# Mutating a nanobody against bacterial ribosomal protein uL18

The target was the bacterial large ribosomal subunit protein uL18: MNHKTRKLSRKIRVSSKVKSVARRPRLHVVRSNKHVYVQIIGGGGKIIASACDVGLKGTKTQKALEVGKIIAGKALKQKVDRIAFDRGAYKFHGRVKAIASGARDAGLQF

The starting nanobody (both chains are numbered sequentially): QVQLVETGGGLVQPGGSLRLSCTASGFTFEINMMTWYRQAPGKQRELVAVIFAVDDDANYTDSVRGRFTISRDNTKNMVYLQMNSLKPEDTAVYYCNVNMNSSWGQGTQVTVSS

Co-folded model of the target and the binder:
């Protein structure tokens, strides 16, 4: 199967676009079967804010939406209102999409 | 490569306290989220607490909120779990973990006598 080769090619192209907007901090998403974790990573790899769905109530998608709102609130308190959304190798749907929607709803621009 | 060594378990009476320690090596500790899990006999391993790379951010499951405190020391590559007001239901093997790696240590046994 050529999935690994295609995934590497997509990663290379996505990395080039992220470099062109590198002045913005990155909102990086990590997902497991049960949980989602997000970090905002600034210059030099400094972690500006973090959030996860542990202890939140609701469906996995409802919790992901709330995680998006939480990370946006933390970012705004740090005077960060513009980010680059970094979904990594995950597809933009389900919980990943919910995180983005919550972050936009709470005021992050991307 | 990744090594996770849990210590501090033991036998305690209900209402007692224990402090678990986890020594981590083989990865860049200070930029990674660290977790504590537990596994009771015959049950699936369950998440207990999360500490992010930003020291003031931690999350807990409802069953331990208010009783357990997760903390970290980036200079020693250690993560801790302070367990207060222990209950028989907390009896389990406790494991620490790094989110970016699926490696597990041997864990440390906590037994709370009923």

Nothing was tested at the bench, so every structure and every effect on binding below is a model's prediction.

## 1. N59->S

The first mutation shortened N59, in the nanobody's CDR2, to serine. The starting design could not be placed reliably on the target, so the asparagine had no known partners. Predicted affinity stayed about level. The variant's placement was just as uncertain, and the starting sequence remained the current lead.

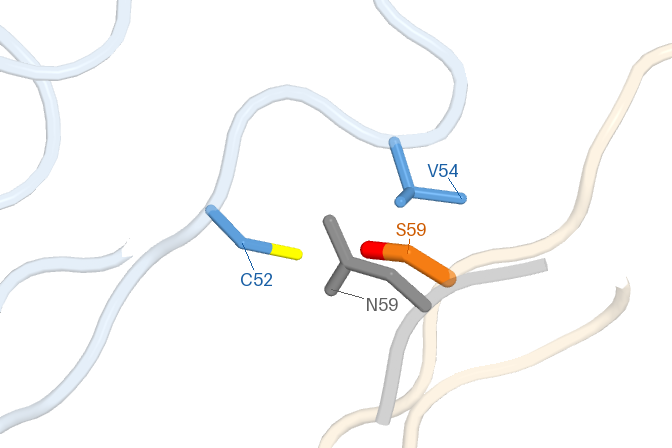
N59->S beside target C52 and V54, with the old side chain in gray, the new one in orange and target residues in blue. Each close-up shows one of several predicted models, with close polar atoms joined by dashes; a bond that most other predictions lack is treated as absent in the text.

## 2. N32->D

Binder N32, in CDR1, likewise had no assignable contacts when its amide was exchanged for a carboxylate. The modelled interaction became far stronger, and this variant became the current lead.

A defined pose emerged, with D32 hydrogen bonding to target Y37, Q39 and S50 and resting against I47. Aspartate is a good hydrogen-bond acceptor, and it probably anchored the loop among these polar strand residues.

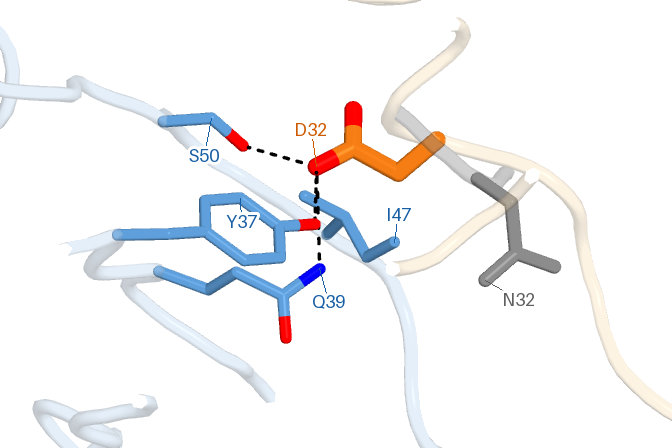
N32->D with target Y37, Q39, I47 and S50, the old binder superposed on the new pose.

## 3. N99->H

In CDR3, N99 only grazed target Y37 before it was replaced with histidine. The variant was a comparable predicted binder and was not kept. The ring lay against target V30 and Y37, and binder N59 gained a hydrogen bond to the backbone of target V54. However, binder M100 lost its contact with Y37, so the gains and the loss may have cancelled.

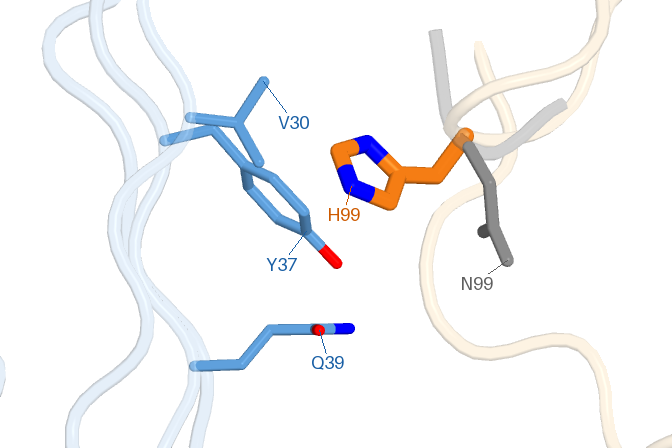
N99->H near target V30, Y37 and Q39.

## 4. F29->G

Binder F29, in CDR1, had no lasting contact with the target, and glycine removed its side chain altogether. Predicted affinity rose sharply, making this the current lead, now with D32 and G29.

G29 made no steady contact either. Binder V54 gained packing against target A49, while binder D32 lost its hydrogen bond to target Q39 and binder V50 left target C52. These changes do not explain so large a gain. Glycine may have let CDR1 adopt a more favorable shape.

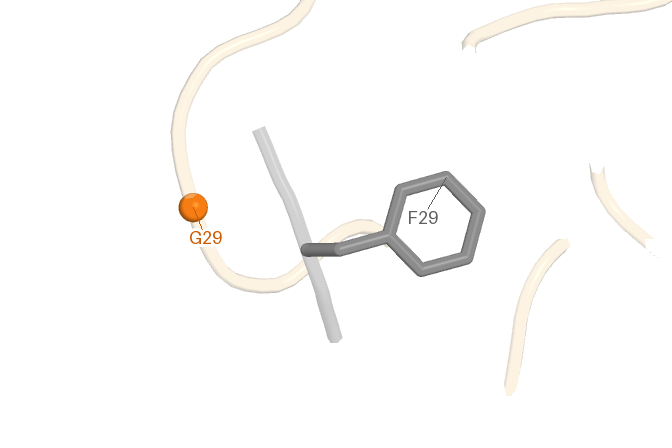
F29->G, with no target residue near enough to be drawn.

## 5. F52->V

The ring of binder F52, in CDR2, lay across the target strand at S50, A51 and C52. Replacing it with valine was predicted to destabilize the complex severely. The variant could no longer be placed with confidence, suggesting that a small, branched hydrophobe could not stand in for the broad ring.

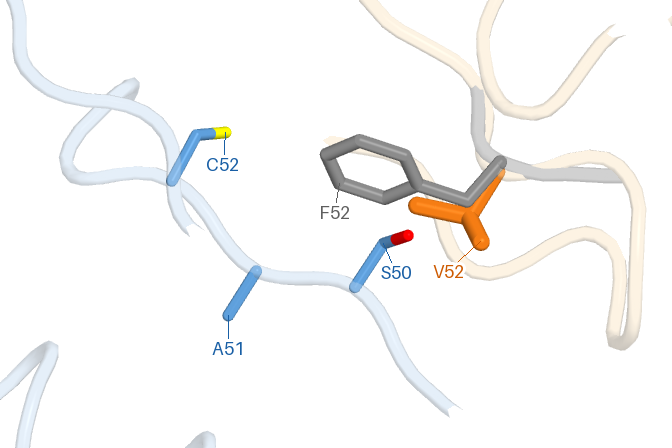
F52->V with target S50, A51 and C52, the variant superposed on the earlier design's pose.

## 6. D57->R

Binder D57, in CDR2, formed a salt bridge with K74 on a target helix, and arginine reversed its charge. The result was a much poorer predicted binder.

The pose shifted, leaving R57 just brushing target A89. Binder E30 and D32 lost packing with target I47, and binder F52 with target C52, although binder M100 reached target Q39. Repulsion between the arginine and K74 plausibly drove the rearrangement.

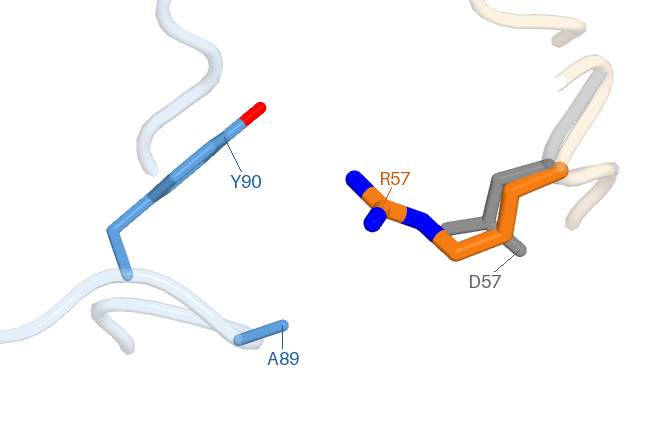
D57->R with target A89 and Y90, the old binder superposed on the new pose.

## 7. E30->Q

In CDR1, E30 leaned against target I47 and hydrogen bonded to its backbone. With glutamine in its place, the modelled interaction was essentially unchanged, and the current lead stood. Q30 kept both interactions, which suggests that neither depended on a negative charge.

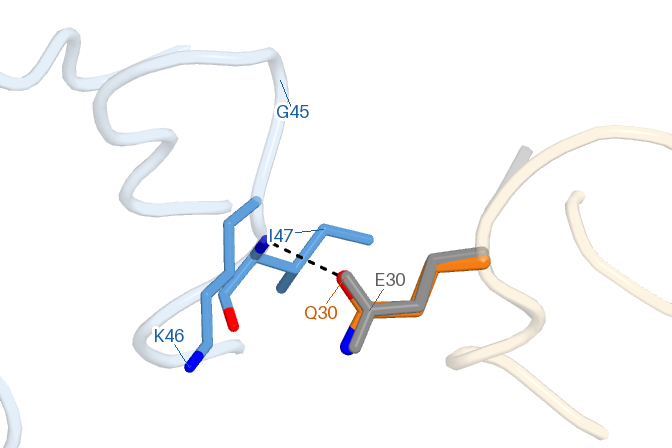
E30->Q beside target G45, K46 and I47.

## 8. D57->L

Here binder D57, the salt-bridge partner of target K74, became leucine. Predicted affinity fell, though less steeply than with arginine.

L57 hardly reached K74. Binder N59 lost its packing with target C52, and binder R65 its hydrogen bond to the backbone of target G55. New contacts from binder Q44 to target K34 and binder V50 to target C52 evidently did not compensate. Leucine offers a lysine's charged tip no polar partner, which probably accounted for the drop.

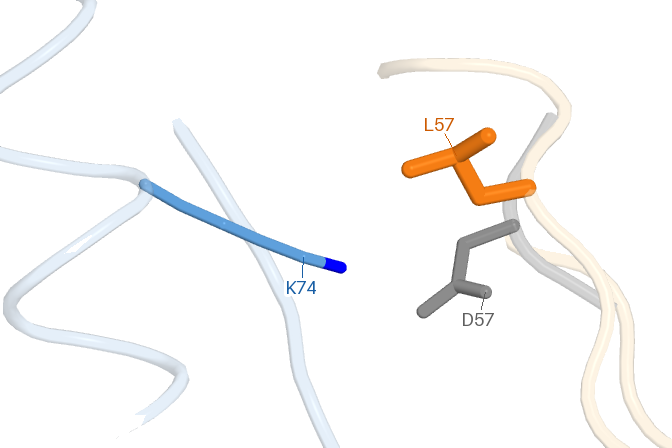
D57->L next to target K74.

## 9. F52->Q

Glutamine, polar and flexible, replaced the binder ring that covered target S50, A51 and C52. The modelled interaction weakened greatly. Q52 retained only the S50 contact, and binder N59 also came away from target C52. The narrower side chain apparently left too much of the strand uncovered.

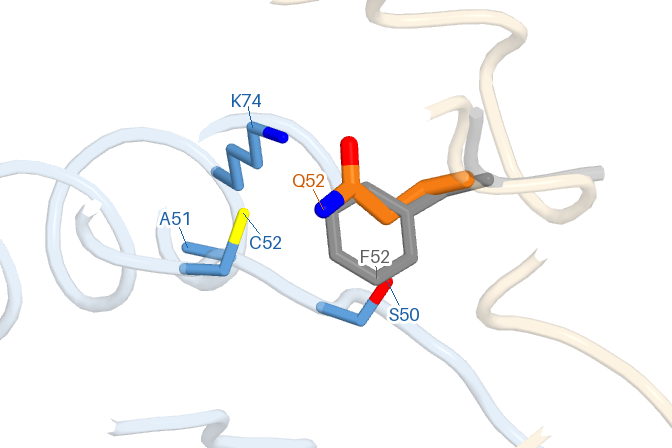
F52->Q with target S50, A51, C52 and K74.

## 10. E30->F

Binder E30, which met target I47 through packing and a backbone hydrogen bond, was changed to phenylalanine. Predicted affinity hardly moved, and the mutation was not carried forward. F30 still rested against I47 but made no hydrogen bond. Either that bond contributed little or the ring's packing made up for it.

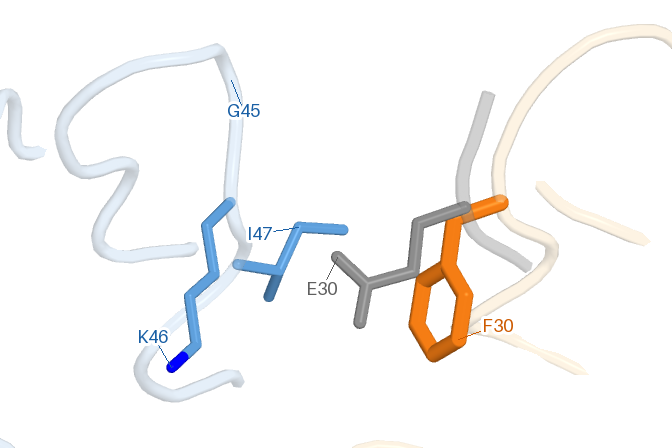
E30->F beside target G45, K46 and I47.

## 11. F52->I

Isoleucine put a branched aliphatic side chain where binder F52 had spanned target S50 to C52. This was predicted to destabilize the complex substantially.

The pose shifted and I52 touched only S50. Binder N59 lost target C52, and binder R65 lost its bond to the backbone of target G55. Together with valine, this suggested that hydrophobicity was insufficient without the ring's size and flat shape.

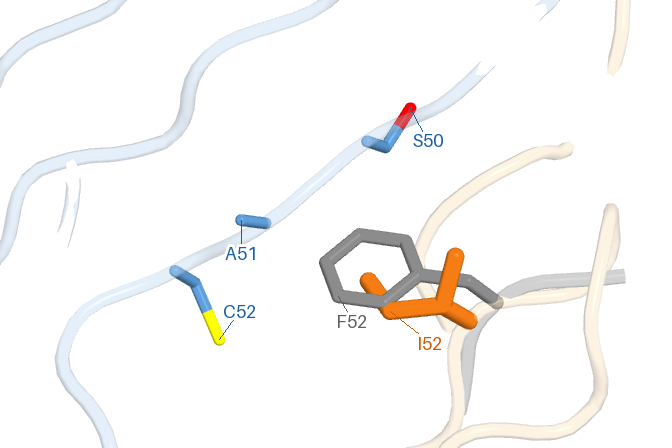
F52->I with target S50, A51 and C52.

## 12. N59->R

In the current lead, binder N59 sat against target C52 and V54. Substituting arginine gave a predicted binder of about the same quality, so asparagine stayed. R59 kept the V54 contact and gave up C52. A long, flexible side chain may have been tolerated because it could turn its charged end toward solvent.

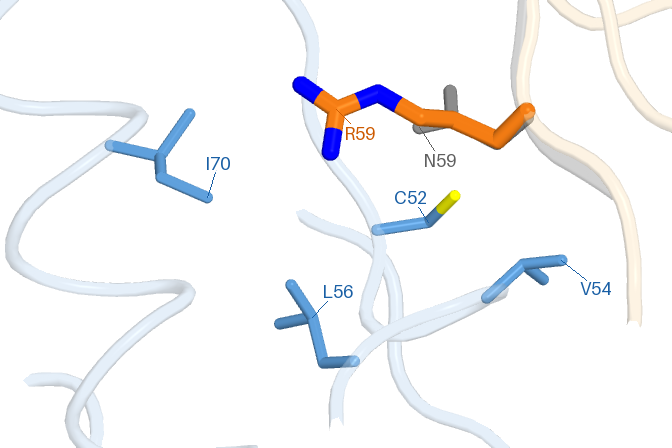
N59->R among target C52, V54, L56 and I70.

## 13. N59->L

Leucine then replaced binder N59 at the same spot beside target C52 and V54. Predicted affinity dropped steeply.

The nanobody adopted a different pose, with L59 against target V30, R31 and S32. A nonpolar residue might have seemed a natural match for cysteine and valine, but it may have suited the original site poorly or favored a competing arrangement. The contacts alone do not settle which.

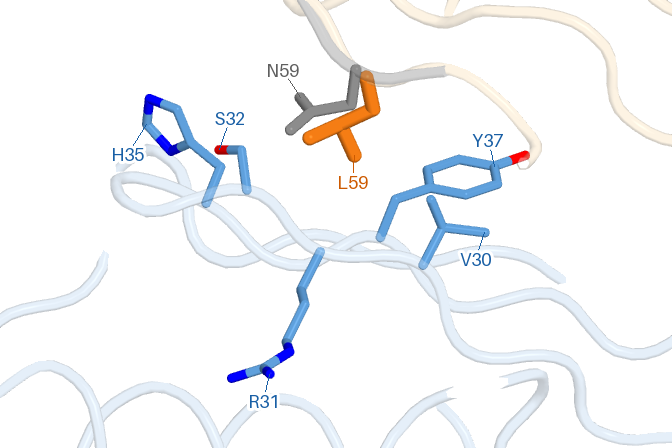
N59->L with target V30, R31, S32, H35 and Y37, the old binder superposed on the new pose.

## 14. D57->S

Serine, small and uncharged, replaced the binder aspartate paired with target K74. The predicted stability of the complex was about the same, and D57 was retained.

S57 hydrogen bonded to K74, and binder N59 gained a hydrogen bond to the backbone of target V54. Set beside leucine and arginine, this implied that position 57 needed a polar partner for the lysine, though not necessarily a charged one.

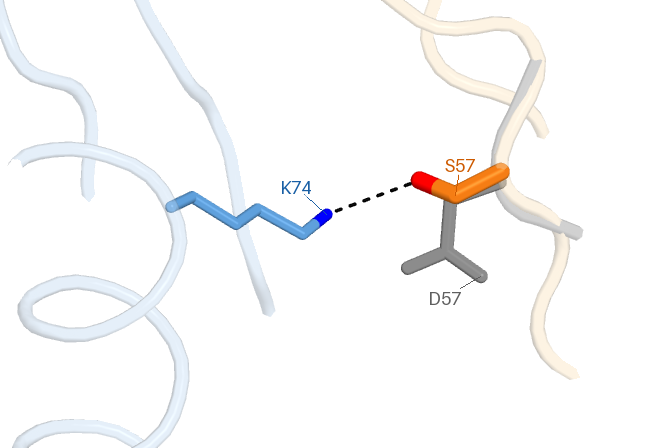
D57->S next to target K74.

## 15. F52->S

Binder F52, lying over target S50, A51 and C52, was cut back to serine. The variant was a far poorer predicted binder. As with valine, no dependable pose was found, consistent with the ring's broad contact helping to hold the nanobody in place.

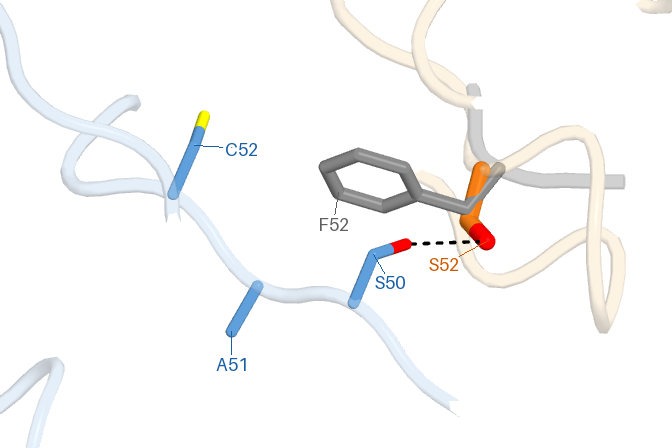
F52->S with target S50, A51 and C52.

## 16. F52->W

Tryptophan enlarged the binder ring facing target S50, A51 and C52. The modelled interaction held steady, and the current lead kept phenylalanine.

W52 covered the same stretch of strand. Binder D32 regained its hydrogen bond to target Q39, binder D57 packed against target K74, and binder N59 bonded to the backbone of target V54, while binder V50 lost contact with that valine. As the only tolerated replacement here, tryptophan pointed to a need for a large aromatic face.

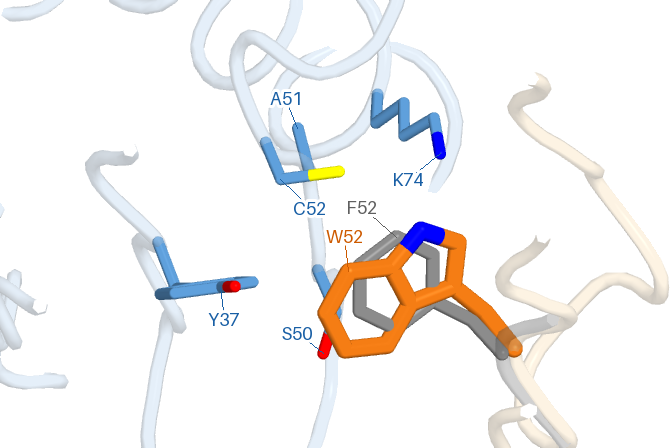
F52->W with target Y37, S50, A51, C52 and K74.

## 17. D55->Q

Binder D55, in CDR2, also formed a salt bridge with target K74. When it became the longer, neutral glutamine, predicted affinity fell heavily.

Q55 only skimmed target I48, K74 and Q78. Binder E30, V54 and R65 lost contacts with target I47, A49 and G55 respectively, although binder D32 bonded to target Q39 again. The salt bridge probably helped position CDR2, but this variant could not separate the effect of charge from that of length.

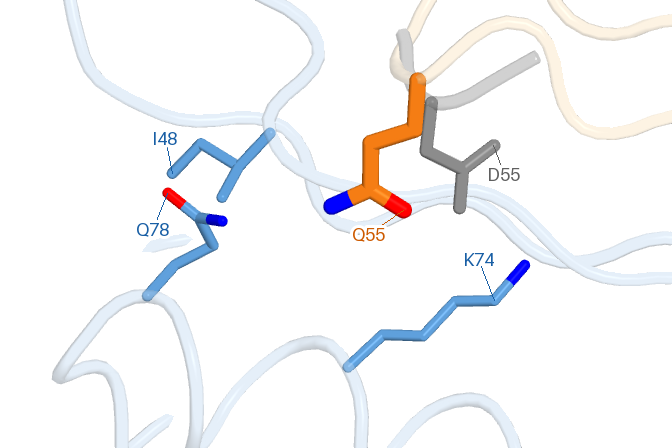
D55->Q with target I48, K74 and Q78.

## 18. M100->R

In CDR3, M100 nestled against target V30 and Y37 before it was mutated to arginine. This was predicted to stabilize the complex, and R100 joined G29 and D32 in the current lead.

R100 kept the same partners, and binder V50 regained contact with target C52. Arginine's aliphatic stem can pack much as methionine does, and its guanidinium group may have interacted favorably with the tyrosine ring, though the contacts do not establish this.

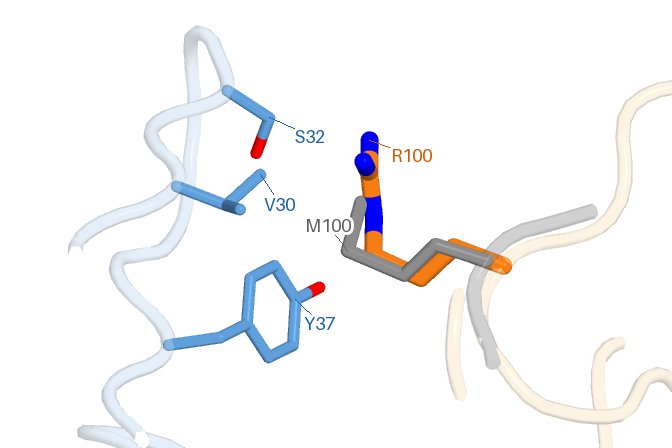
M100->R with target V30, S32 and Y37.

## 19. E30->I

Binder E30, still touching target I47 and bonded to its backbone, was changed to isoleucine. Predicted affinity was little altered, and glutamate stayed. I30 made only a glancing contact with target G45. Since both interactions with I47 disappeared without evident cost, this side chain probably contributed little.

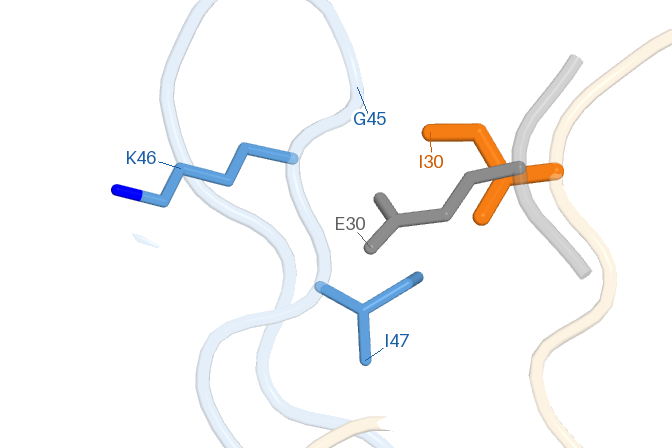
E30->I beside target G45, K46 and I47.

## The final design and what uL18 favors

The best design was variant 18, carrying F29->G, N32->D and M100->R: QVQLVETGGGLVQPGGSLRLSCTASGFTGEIDMMTWYRQAPGKQRELVAVIFAVDDDANYTDSVRGRFTISRDNTKNMVYLQMNSLKPEDTAVYYCNVNRNSSWGQGTQVTVSS

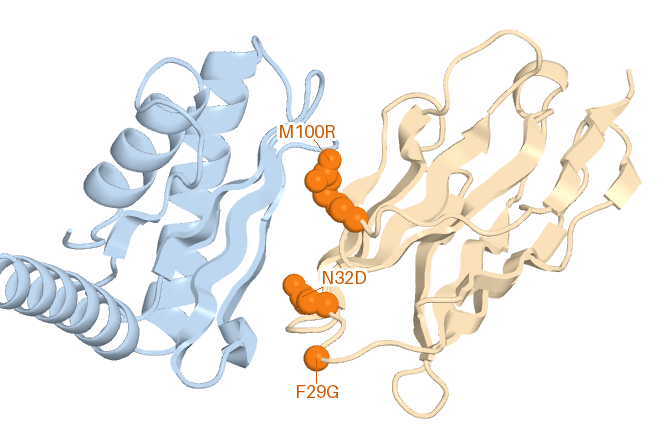
The final complex, with the target in pale blue, the binder in pale orange and side chains differing from the start as orange spheres.

It was a far better predicted binder than the start, with a confidently modelled interface centered on the target's strands.

The predictions favor a large aromatic, phenylalanine or tryptophan, at binder position 52 to cover target S50 to C52. They favor aspartate at binder 32, which in the final design hydrogen bonded to target Q39 and S50. Opposite target K74, they favor aspartate at binder 55 and a small polar partner, aspartate or serine, at 57. Arginine was preferred to methionine at binder 100, against target V30 and Y37, and glycine to phenylalanine at binder 29, apparently for indirect reasons.

Binder position 30 accepted varied side chains, 59 accepted asparagine or arginine, and 99 accepted histidine. Binder M33, L47, V50 and V54 supplied further packing, D62 paired with target K57, and R65 bonded to the backbone of target G55, but none of these was mutated, so their importance remained untested.

On the binder, the predictions argue against smaller, nonaromatic residues at 52, glutamine at 55, arginine or leucine at 57, and leucine at 59.